Engineer: Which surface of the target does this antibody cover?

Analyst: It covers a patch of parvalbumin alpha made of a helix bearing lysines, methionines and alanines, the loop after it, rich in aspartate and glycine, and an acidic spot on a neighboring helix. All structures and binding effects here are computed, and none has been checked by experiment.

Engineer: The target sequence is: MSMTDLLNAEDIKKAVGAFSATDSFDHKKFFQMVGLKKKSADDVKKVFHMLDKDKSGFIEEDELGFILKGFSPDARDLSAKETKMLMAAGDKDGDGKIGVDEFSTLVAES

The starting Fv, numbered sequentially along each chain, is: VH: QVQLVQSGAEVKKPGASVKVSCKAFGYTFTKSLIHWVRQAPGQGLEWVGWINAKSGETNYAQKFQGRVTMTRDTSISTAYMELSRLRSDDTAVYYCARSRRLGIRIDIWGQGTMVTVSS VL: DIQMTQSPSSVSASVGDRVTIACRASESINIVLNWYQQRPGKAPQLLIYAASKLRSGVPSRFSGSGSGTDFTLTINSLQPEDFATYYCQQGFSDPLTFGGGTKLEIK

Backbone model:
Amino acid sequence: MSMTDLLNAEDIKKAVGAFSATDSFDHKKFFQMVGLKKKSADDVKKVFHMLDKDKSGFIEEDELGFILKGFSPDARDLSAKETKMLMAAGDKDGDGKIGVDEFSTLVAES
Amino acid sequence: QVQLVQSGAEVKKPGASVKVSCKAFGYTFTKSLIHWVRQAPGQGLEWVGWINAKSGETNYAQKFQGRVTMTRDTSISTAYMELSRLRSDDTAVYYCARSRRLGIRIDIWGQGTMVTVSS
Amino acid sequence: DIQMTQSPSSVSASVGDRVTIACRASESINIVLNWYQQRPGKAPQLLIYAASKLRSGVPSRFSGSGSGTDFTLTINSLQPEDFATYYCQQGFSDPLTFGGGTKLEIK
């Protein structure tokens, strides 16, 4: 299963392109543009598991900066500031990881 | 229990150096940044810098560049801050404090080490 | 560097009062803001992280709000142990910076 089995390839391209400038990333707008906000809870979970490449059950601090690459391999890394904002928004328990439920909440609040 | 324990108070002459230690207990030391923050008597908090406990990478506030050196020994879960060419306005309580690597949440503080620089 | 401006610098209040402390950043820090309590002679202790999230064990009478540049710490129904100095601190950009502090004193 690939990301384009769940999300429209043109939506991915447009969403990634819209945030190509450093420090421009806005996770709420990104999830809306990529089409993830309109997906079922099960589809959101499938996207989470594609982003969790080591299958630890979490997107950890070391992985979060690469979130755009999870949608498009040629995408940029997030800056440290962008990664901090996303971790602060998504890590509701303060454990330095984003689990599937926290990711689903991030998407739903977008 | 998670805690940071610092070395004892120091009294120094101007021009000397001081090295403060900060030993971590109860968590994986190498997954953290160790921040150093100082507080002059009756004054607020001033960030000195951090060290990445795993890599040894540092980032210092510009004010301390050239006078501060932060190191760590992962085998004993201990961070160090050395401040050189001391002057009277370096008199302060020096705290170590930990965060995870992103530095968002600084949640555990050491008890502080008083460094007095007598003129 | 991001400047953190805290107001007021001191507050005199009674047990049972509600107190509000403001913190303003010179540029957006999103929600990457911490609040600390420091009792005399003690190390600072984290109360709130990510602007509004209470650290485990912090009484619910403490709350934080805000995003961007403007943040607030509120203490409802002050207790004797709440008389201390409070600091905000941005964790968004190095160098990390603190507000000047707010000393909360008993009236």

What happens with heavy R105H/light F92E?

Analyst: Heavy Arg105 rests on target Gly94 and hydrogen-bonds to its backbone. Light Phe92 lies against target Lys81 and Met85, while its backbone bonds to target Lys84. Predicted affinity decreases sharply. The variant has no reliable placement, so its contacts are unknown, but histidine may lack the reach of arginine, and glutamate is a poor partner for methionine.

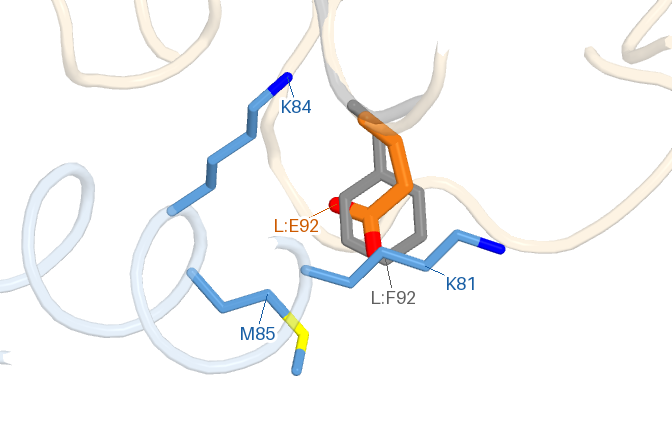
Light F92E overlaid on the starting pose near target Lys81, Lys84 and Met85, with the old side chain gray, the new one orange and target residues blue. Throughout, dashed lines are the polar contacts of just the one model drawn; the text counts only contacts that most of the models share.

Engineer: What about light N30Y/F92D?

Analyst: Light Asn30, in CDR-L1, shares target Met85 with light Phe92, in CDR-L3. Computed binding goes down steeply, and the bound arrangement is uncertain. A short, charged aspartate probably covers the methionine poorly, although the bulkier tyrosine could also be responsible.

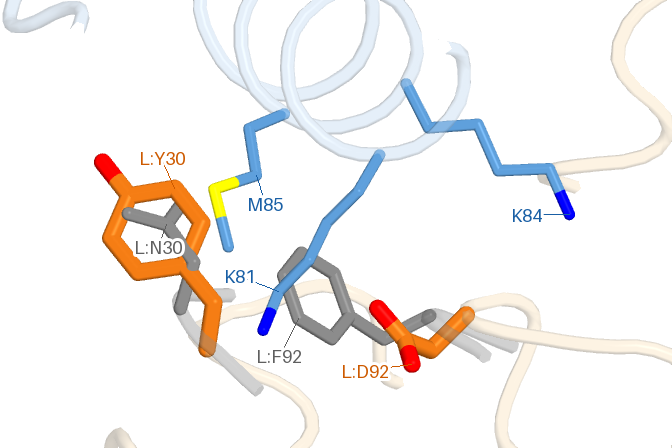
Light N30Y/F92D beside target Lys81, Lys84 and Met85.

Engineer: And heavy R100T/L102V, in CDR-H3?

Analyst: Heavy Arg100 lies along target Glu61, Asp95 and Gly96, bonding to the aspartate's backbone. Heavy Leu102 nestles among target Glu61, Thr83 and Met87, with a backbone hydrogen bond to target Lys84. The pair is predicted to be very harmful. No dependable complex emerges; plausibly, both shorter side chains lose reach, and an acidic patch loses its positive partner.

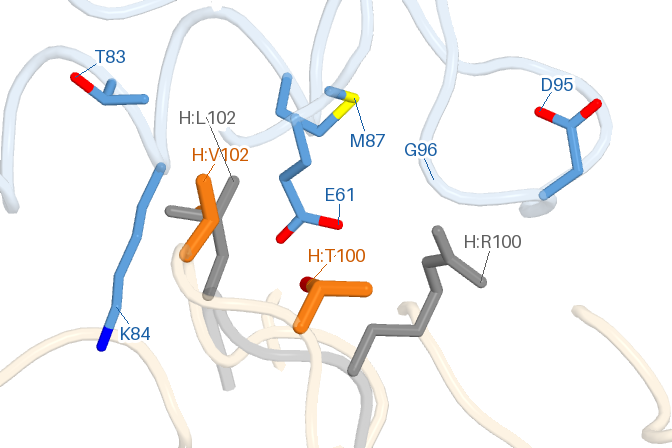
Heavy R100T/L102V among target Glu61, Thr83, Met87 and Asp95.

Engineer: How does light G91W/F92W fare?

Analyst: Both original residues hydrogen-bond to target Lys84 through their backbones, and the phenylalanine also covers target Lys81 and Met85. This variant is predicted to impair binding severely. Its geometry is unresolved, but adjacent tryptophans, one replacing a flexible glycine, could crowd the loop and displace those bonds.

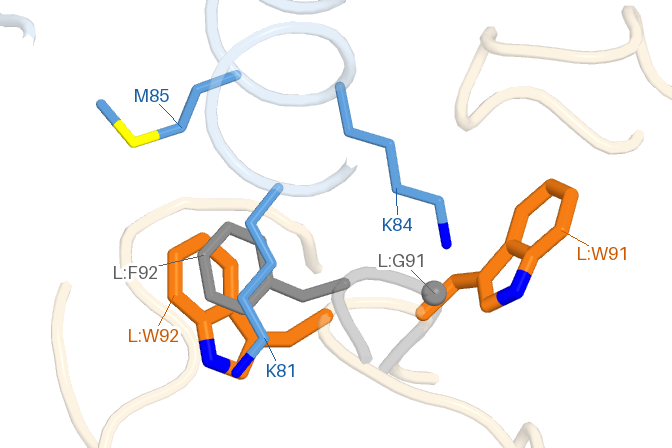
Light G91W/F92W with target Lys81, Lys84 and Met85.

Engineer: What does heavy R100K/L102S do?

Analyst: It replaces the arginine beside target Glu61 and Asp95 and the leucine against target Thr83 and Met87. Predicted affinity decreases greatly, with no trustworthy pose. Keeping the positive charge is insufficient in this combination. Lysine may miss arginine's hydrogen bonding, or small, polar serine may leave the methionine uncovered.

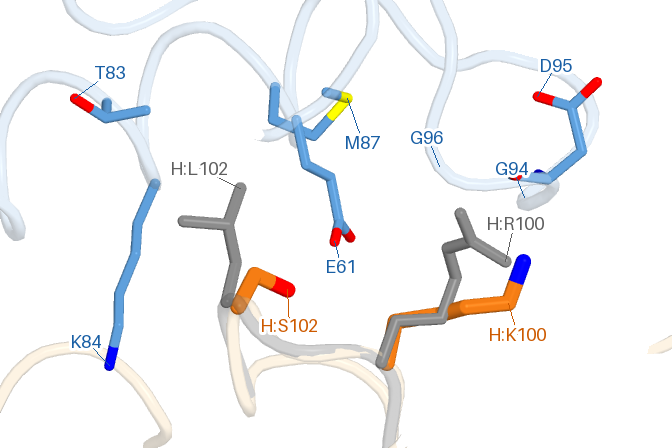
Heavy R100K/L102S overlaid on the starting pose near target Glu61, Thr83, Met87 and Asp95.

Engineer: Suppose the changes are light F92Y/S93M.

Analyst: Light Phe92 sits on target Lys81 and Met85, whereas light Ser93 only grazes target Lys81 and Lys84. The combination is predicted to be strongly deleterious. New contacts cannot be assigned. The added hydroxyl may be awkward to bury, or methionine may be unsuited to the charged lysine tips.

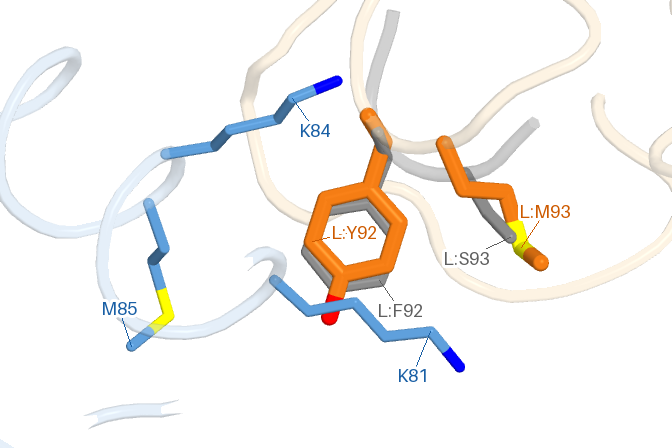
Light F92Y/S93M next to target Lys81, Lys84 and Met85.

Engineer: What about heavy I104Q/light N30M?

Analyst: Heavy Ile104 contacts target Lys84, Met87 and Ala88, and light Asn30 meets target Met85. Computed binding goes down a long way, and the antibody's position becomes unclear. Polar glutamine probably suits that largely nonpolar stretch of helix less well, though its effect cannot be separated from the light-chain change.

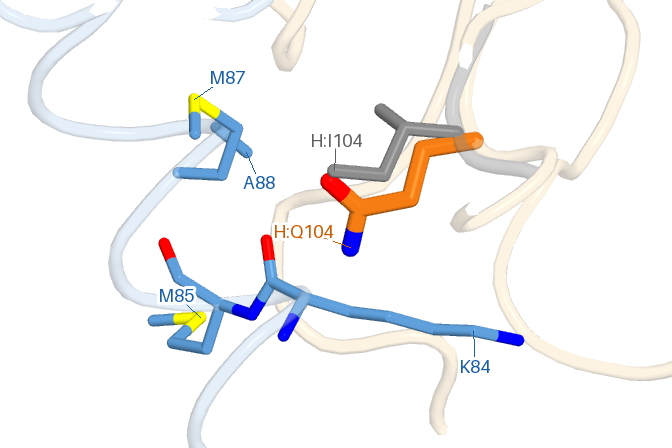
Heavy I104Q against target Lys84, Met85, Met87 and Ala88.

Engineer: And light Y49L/A50L?

Analyst: Light Tyr49, a framework residue, lies over target Gly94, and light Ala50, in CDR-L2, just brushes target Ala88. Together the changes are predicted to be very harmful. Without a credible complex, I can only infer that a flat ring suits the glycine's exposed backbone, or that leucine needs more room than the alanine leaves.

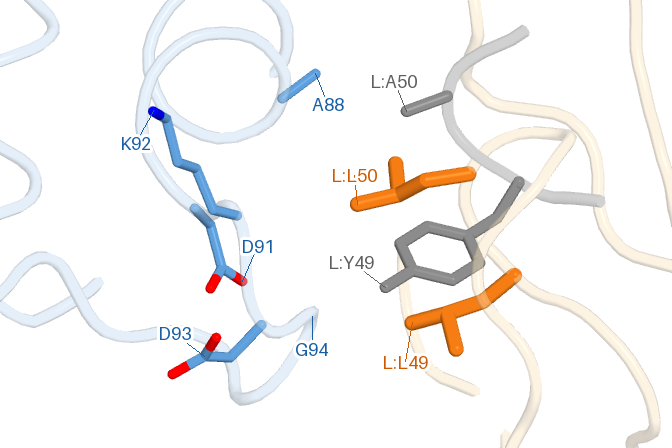
Light Y49L/A50L near target Ala88 and the loop from Asp91 to Gly94.

Engineer: How about heavy R100L/I104M?

Analyst: The arginine reaches target Glu61, Asp95 and Gly96, and the isoleucine leans on target Lys84, Met87 and Ala88. Predicted affinity decreases markedly, leaving the binding mode undefined. Leucine offers neither charge nor a side-chain hydrogen bond, and flexible methionine may fit less snugly than branched isoleucine.

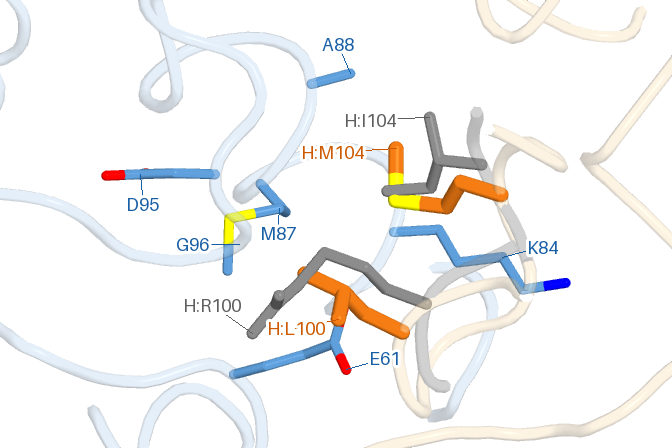
Heavy R100L/I104M with target Glu61, Lys84, Met87, Ala88 and Asp95.

Engineer: What comes of light F92W/S93Y?

Analyst: These replace the phenylalanine on target Lys81 and Met85 and the serine at the fringe of target Lys81 and Lys84. The variant is predicted to impair binding greatly. It cannot be placed with confidence, but as with light G91W/F92W, the likely trouble is too much bulk in CDR-L3.

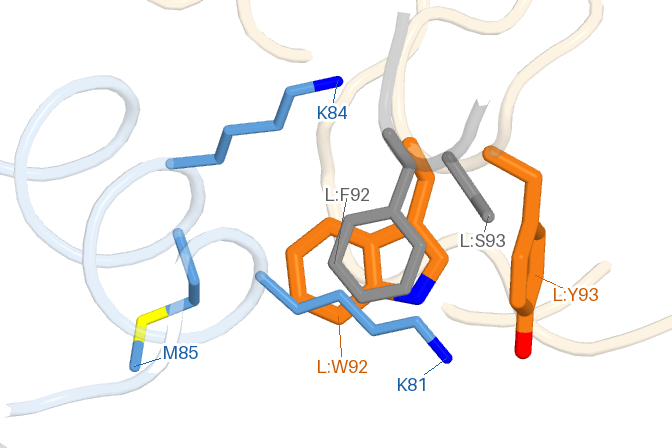
Light F92W/S93Y beside target Lys81, Lys84 and Met85.

Engineer: And heavy L102G/light S93D?

Analyst: Heavy Leu102 fills the space by target Glu61, Thr83 and Met87, while light Ser93 hardly reaches target Lys81 and Lys84. Computed binding goes down sharply, with no reliable structure to inspect. Glycine removes the leucine's side-chain packing and may loosen CDR-H3. The aspartate's own effect cannot be read from this pair.

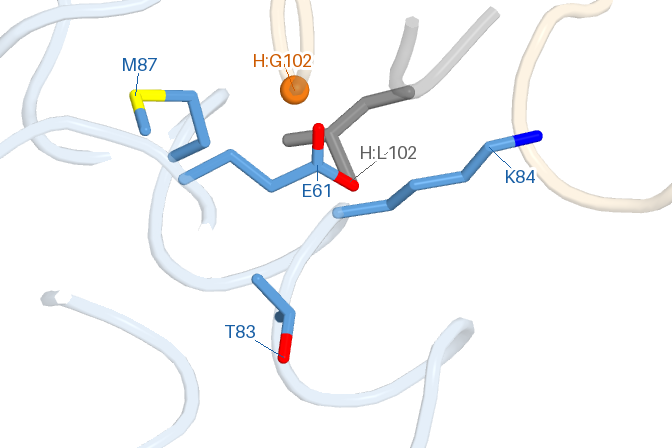
Heavy L102G among target Glu61, Thr83, Lys84 and Met87.

Engineer: What about heavy R100Y/R101G?

Analyst: Heavy Arg100 contacts target Glu61, Asp95 and Gly96. Heavy Arg101 forms a salt bridge with target Asp62 and bonds through its backbone to target Glu61. Replacing both is predicted to be highly deleterious, so the starting design remains the running best. The pose is uncertain, but losing two positive charges beside acidic residues is a plausible cause.

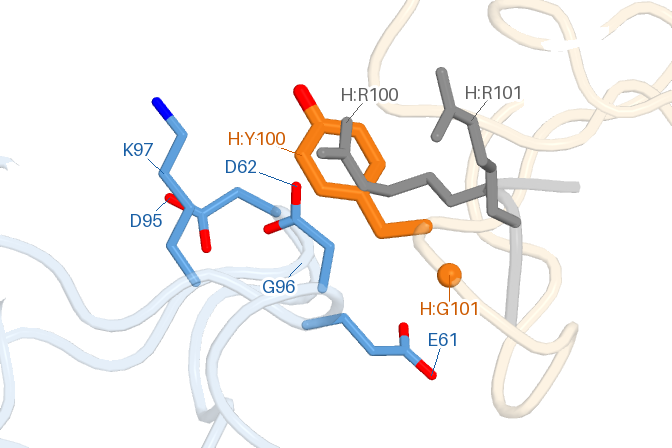
Heavy R100Y/R101G near target Glu61, Asp62, Asp95 and Gly96.

Engineer: How does light F92L/S93D fare?

Analyst: Again, the phenylalanine covers target Lys81 and Met85, and the serine only skims target Lys81 and Lys84. Predicted affinity increases greatly, and this becomes the running best. Light Leu92 keeps the packing and the backbone bond to target Lys84, while light Asp93 lies against target Lys81 and forms a salt bridge with it. Light Val32 gains contact with target Met85, though heavy Arg101 loses its bridge to target Asp62.

A compact hydrophobe beside a complementary charge probably suits this helix. Neither change is isolated, and the same aspartate did not rescue heavy L102G.

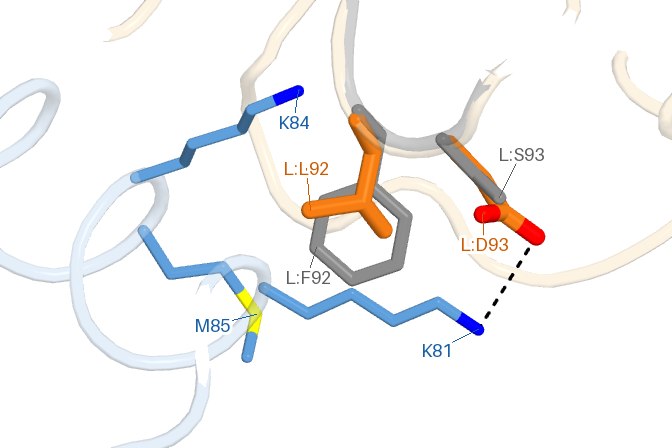
Light F92L/S93D with target Lys81, Lys84 and Met85.

Engineer: With those carried forward, what does light L92D/D93G do?

Analyst: It replaces the leucine on target Lys81 and Met85 and the aspartate paired with that lysine. Against the running best, computed binding goes down steeply, and no convincing pose remains. Shifting the acid one position probably sacrifices both the nonpolar cover and the salt bridge.

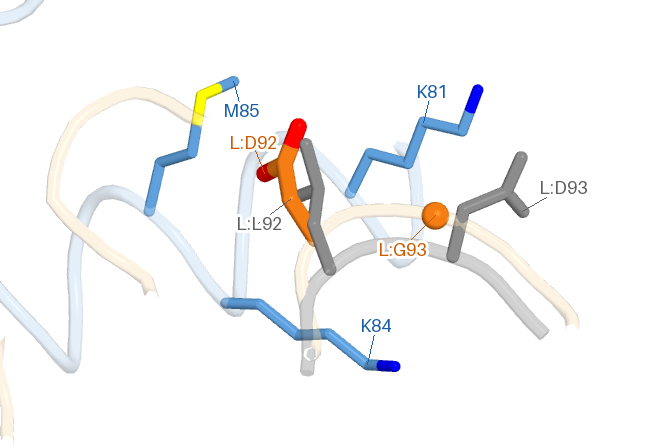
Light L92D/D93G overlaid on the running best's pose near target Lys81, Lys84 and Met85.

Engineer: And heavy R101Y/L102R?

Analyst: In the running best, heavy Arg101 bonds through its backbone to target Glu61, and heavy Leu102 touches target Glu61, Thr83, Lys84 and Met87. The changes are predicted to be severely harmful. Contacts are unresolved, but an arginine beside target Lys84 and Met87 could bring both repulsion and poor packing. The tyrosine may contribute too.

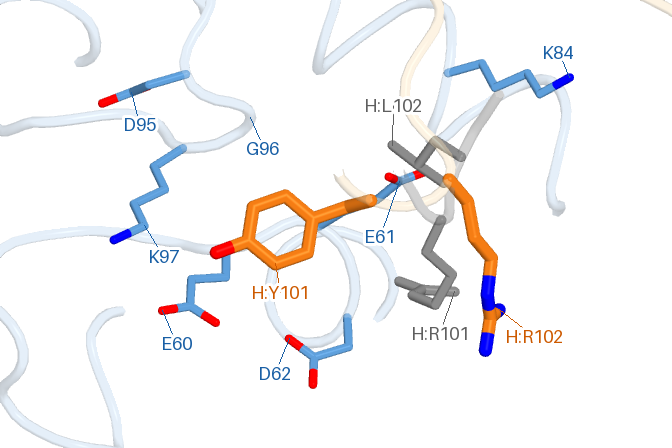
Heavy R101Y/L102R near target Glu61, Asp62, Lys84 and Asp95.

Engineer: What about heavy L102V/light L92Y?

Analyst: The heavy-chain leucine meets target Glu61, Thr83, Lys84 and Met87, and the light-chain one covers target Lys81 and Met85. Predicted affinity decreases sharply, without a dependable placement. Valine may be too short and tyrosine too large. Both appeared in earlier unfavorable pairs, but never alone.

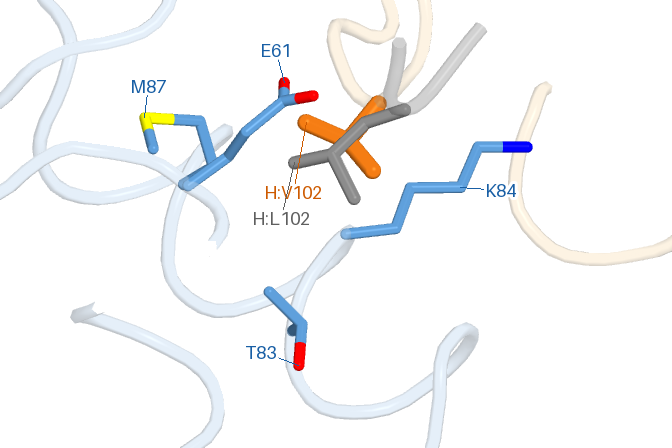
Heavy L102V against target Glu61, Thr83, Lys84 and Met87.

Engineer: What happens with heavy R105F/light K53R?

Analyst: Heavy Arg105 rests on target Gly94 and bonds to its backbone. Light Lys53, in CDR-L2, bonds to the backbone of target Ala88 and lies against target Lys92. The pair is predicted to be beneficial and becomes the running best.

Heavy Phe105 keeps the glycine contact without the hydrogen bond. Light Arg53 bonds to the backbones of target Ala88, Ala89 and Asp91, despite sitting close to the like charge of target Lys92. Light Tyr49 gains a bond to the backbone of target Asp93. Meanwhile, heavy Ile104 and light Ala50 lose their packing against target Ala88, as does light Ile31 against target Ala89. Arginine's branched tip probably suits the carbonyls at the helix end, though the phenylalanine may share the credit.

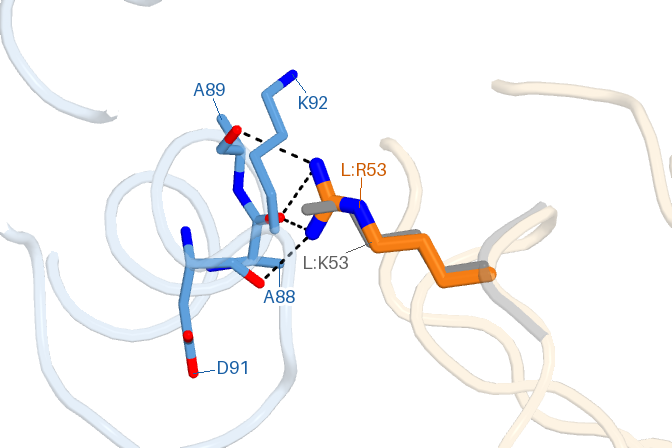
Light K53R beside target Ala88, Ala89, Asp91 and Lys92.

Engineer: Keeping those, how does light I31W/Y49H fare?

Analyst: Light Ile31 touches target Ala88. Light Tyr49 lies on target Gly94 and bonds to the backbones of target Lys92, Asp93 and Gly94. Computed binding goes down, so the running best stands. Light Trp31 reaches target His27, Met85, Ala88 and Ala89 and bonds to the methionine's backbone, but light His49 scarcely meets the loop. Light Ala50 regains target Ala88 and the charge conflict at light Arg53 eases, while light Gly91 loses its bond to target Lys84. The lost hydrogen bonds seem to outweigh the added packing.

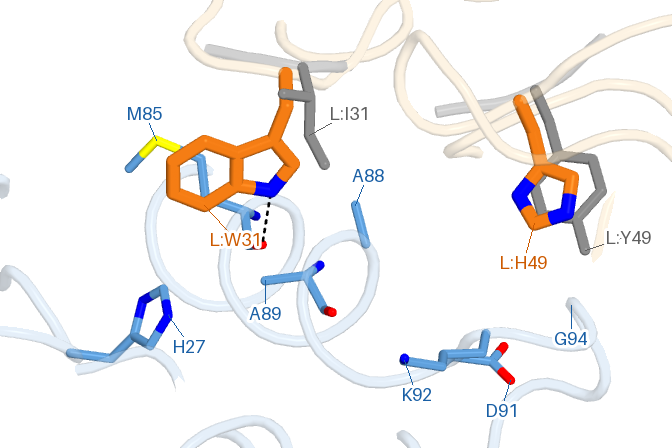
Light I31W/Y49H with target His27, Met85, Ala88, Ala89, Lys92 and Gly94.

Engineer: Which design comes out best overall?

Analyst: The one carrying heavy R105F and light K53R/F92L/S93D. Its predicted binding is far better than the start's, and its interface is modeled with confidence. Its sequence is: VH: QVQLVQSGAEVKKPGASVKVSCKAFGYTFTKSLIHWVRQAPGQGLEWVGWINAKSGETNYAQKFQGRVTMTRDTSISTAYMELSRLRSDDTAVYYCARSRRLGIFIDIWGQGTMVTVSS VL: DIQMTQSPSSVSASVGDRVTIACRASESINIVLNWYQQRPGKAPQLLIYAASRLRSGVPSRFSGSGSGTDFTLTINSLQPEDFATYYCQQGLDDPLTFGGGTKLEIK

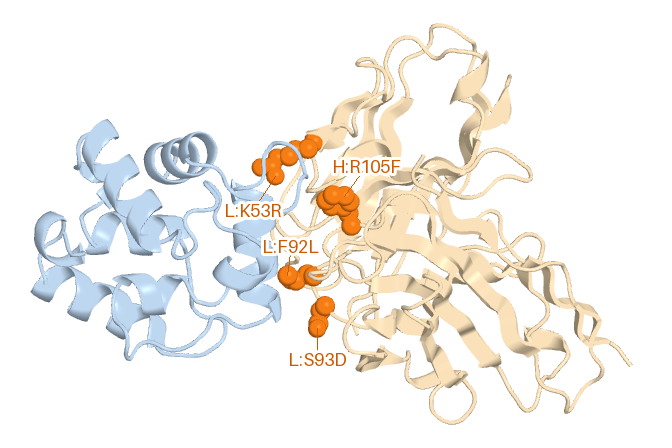
The whole final complex, with the target pale blue, the binder pale orange and side chains that differ from the start as orange spheres.

Engineer: So what does this target want from a binder?

Analyst: Because the changes came in pairs, individual preferences are inferences. Along the helix, the predictions favor medium-sized aliphatic side chains: heavy Leu102 and Ile104 on target Met87, and light Leu92 on target Met85. They also favor an acid at light position 93 facing target Lys81, with the backbones of light Gly91 and Leu92 holding target Lys84.

Around the loop, they favor side chains that hydrogen-bond to exposed backbone, namely heavy Arg100, light Tyr49 and light Arg53. Heavy Phe105 can cover target Gly94, and the backbone of heavy Arg101 holds target Glu61.

They argue against acids, tyrosine or tryptophan at light position 92, added bulk on either side of it, smaller or charged replacements for heavy Leu102, and giving up heavy Arg100, heavy Ile104 or light Tyr49.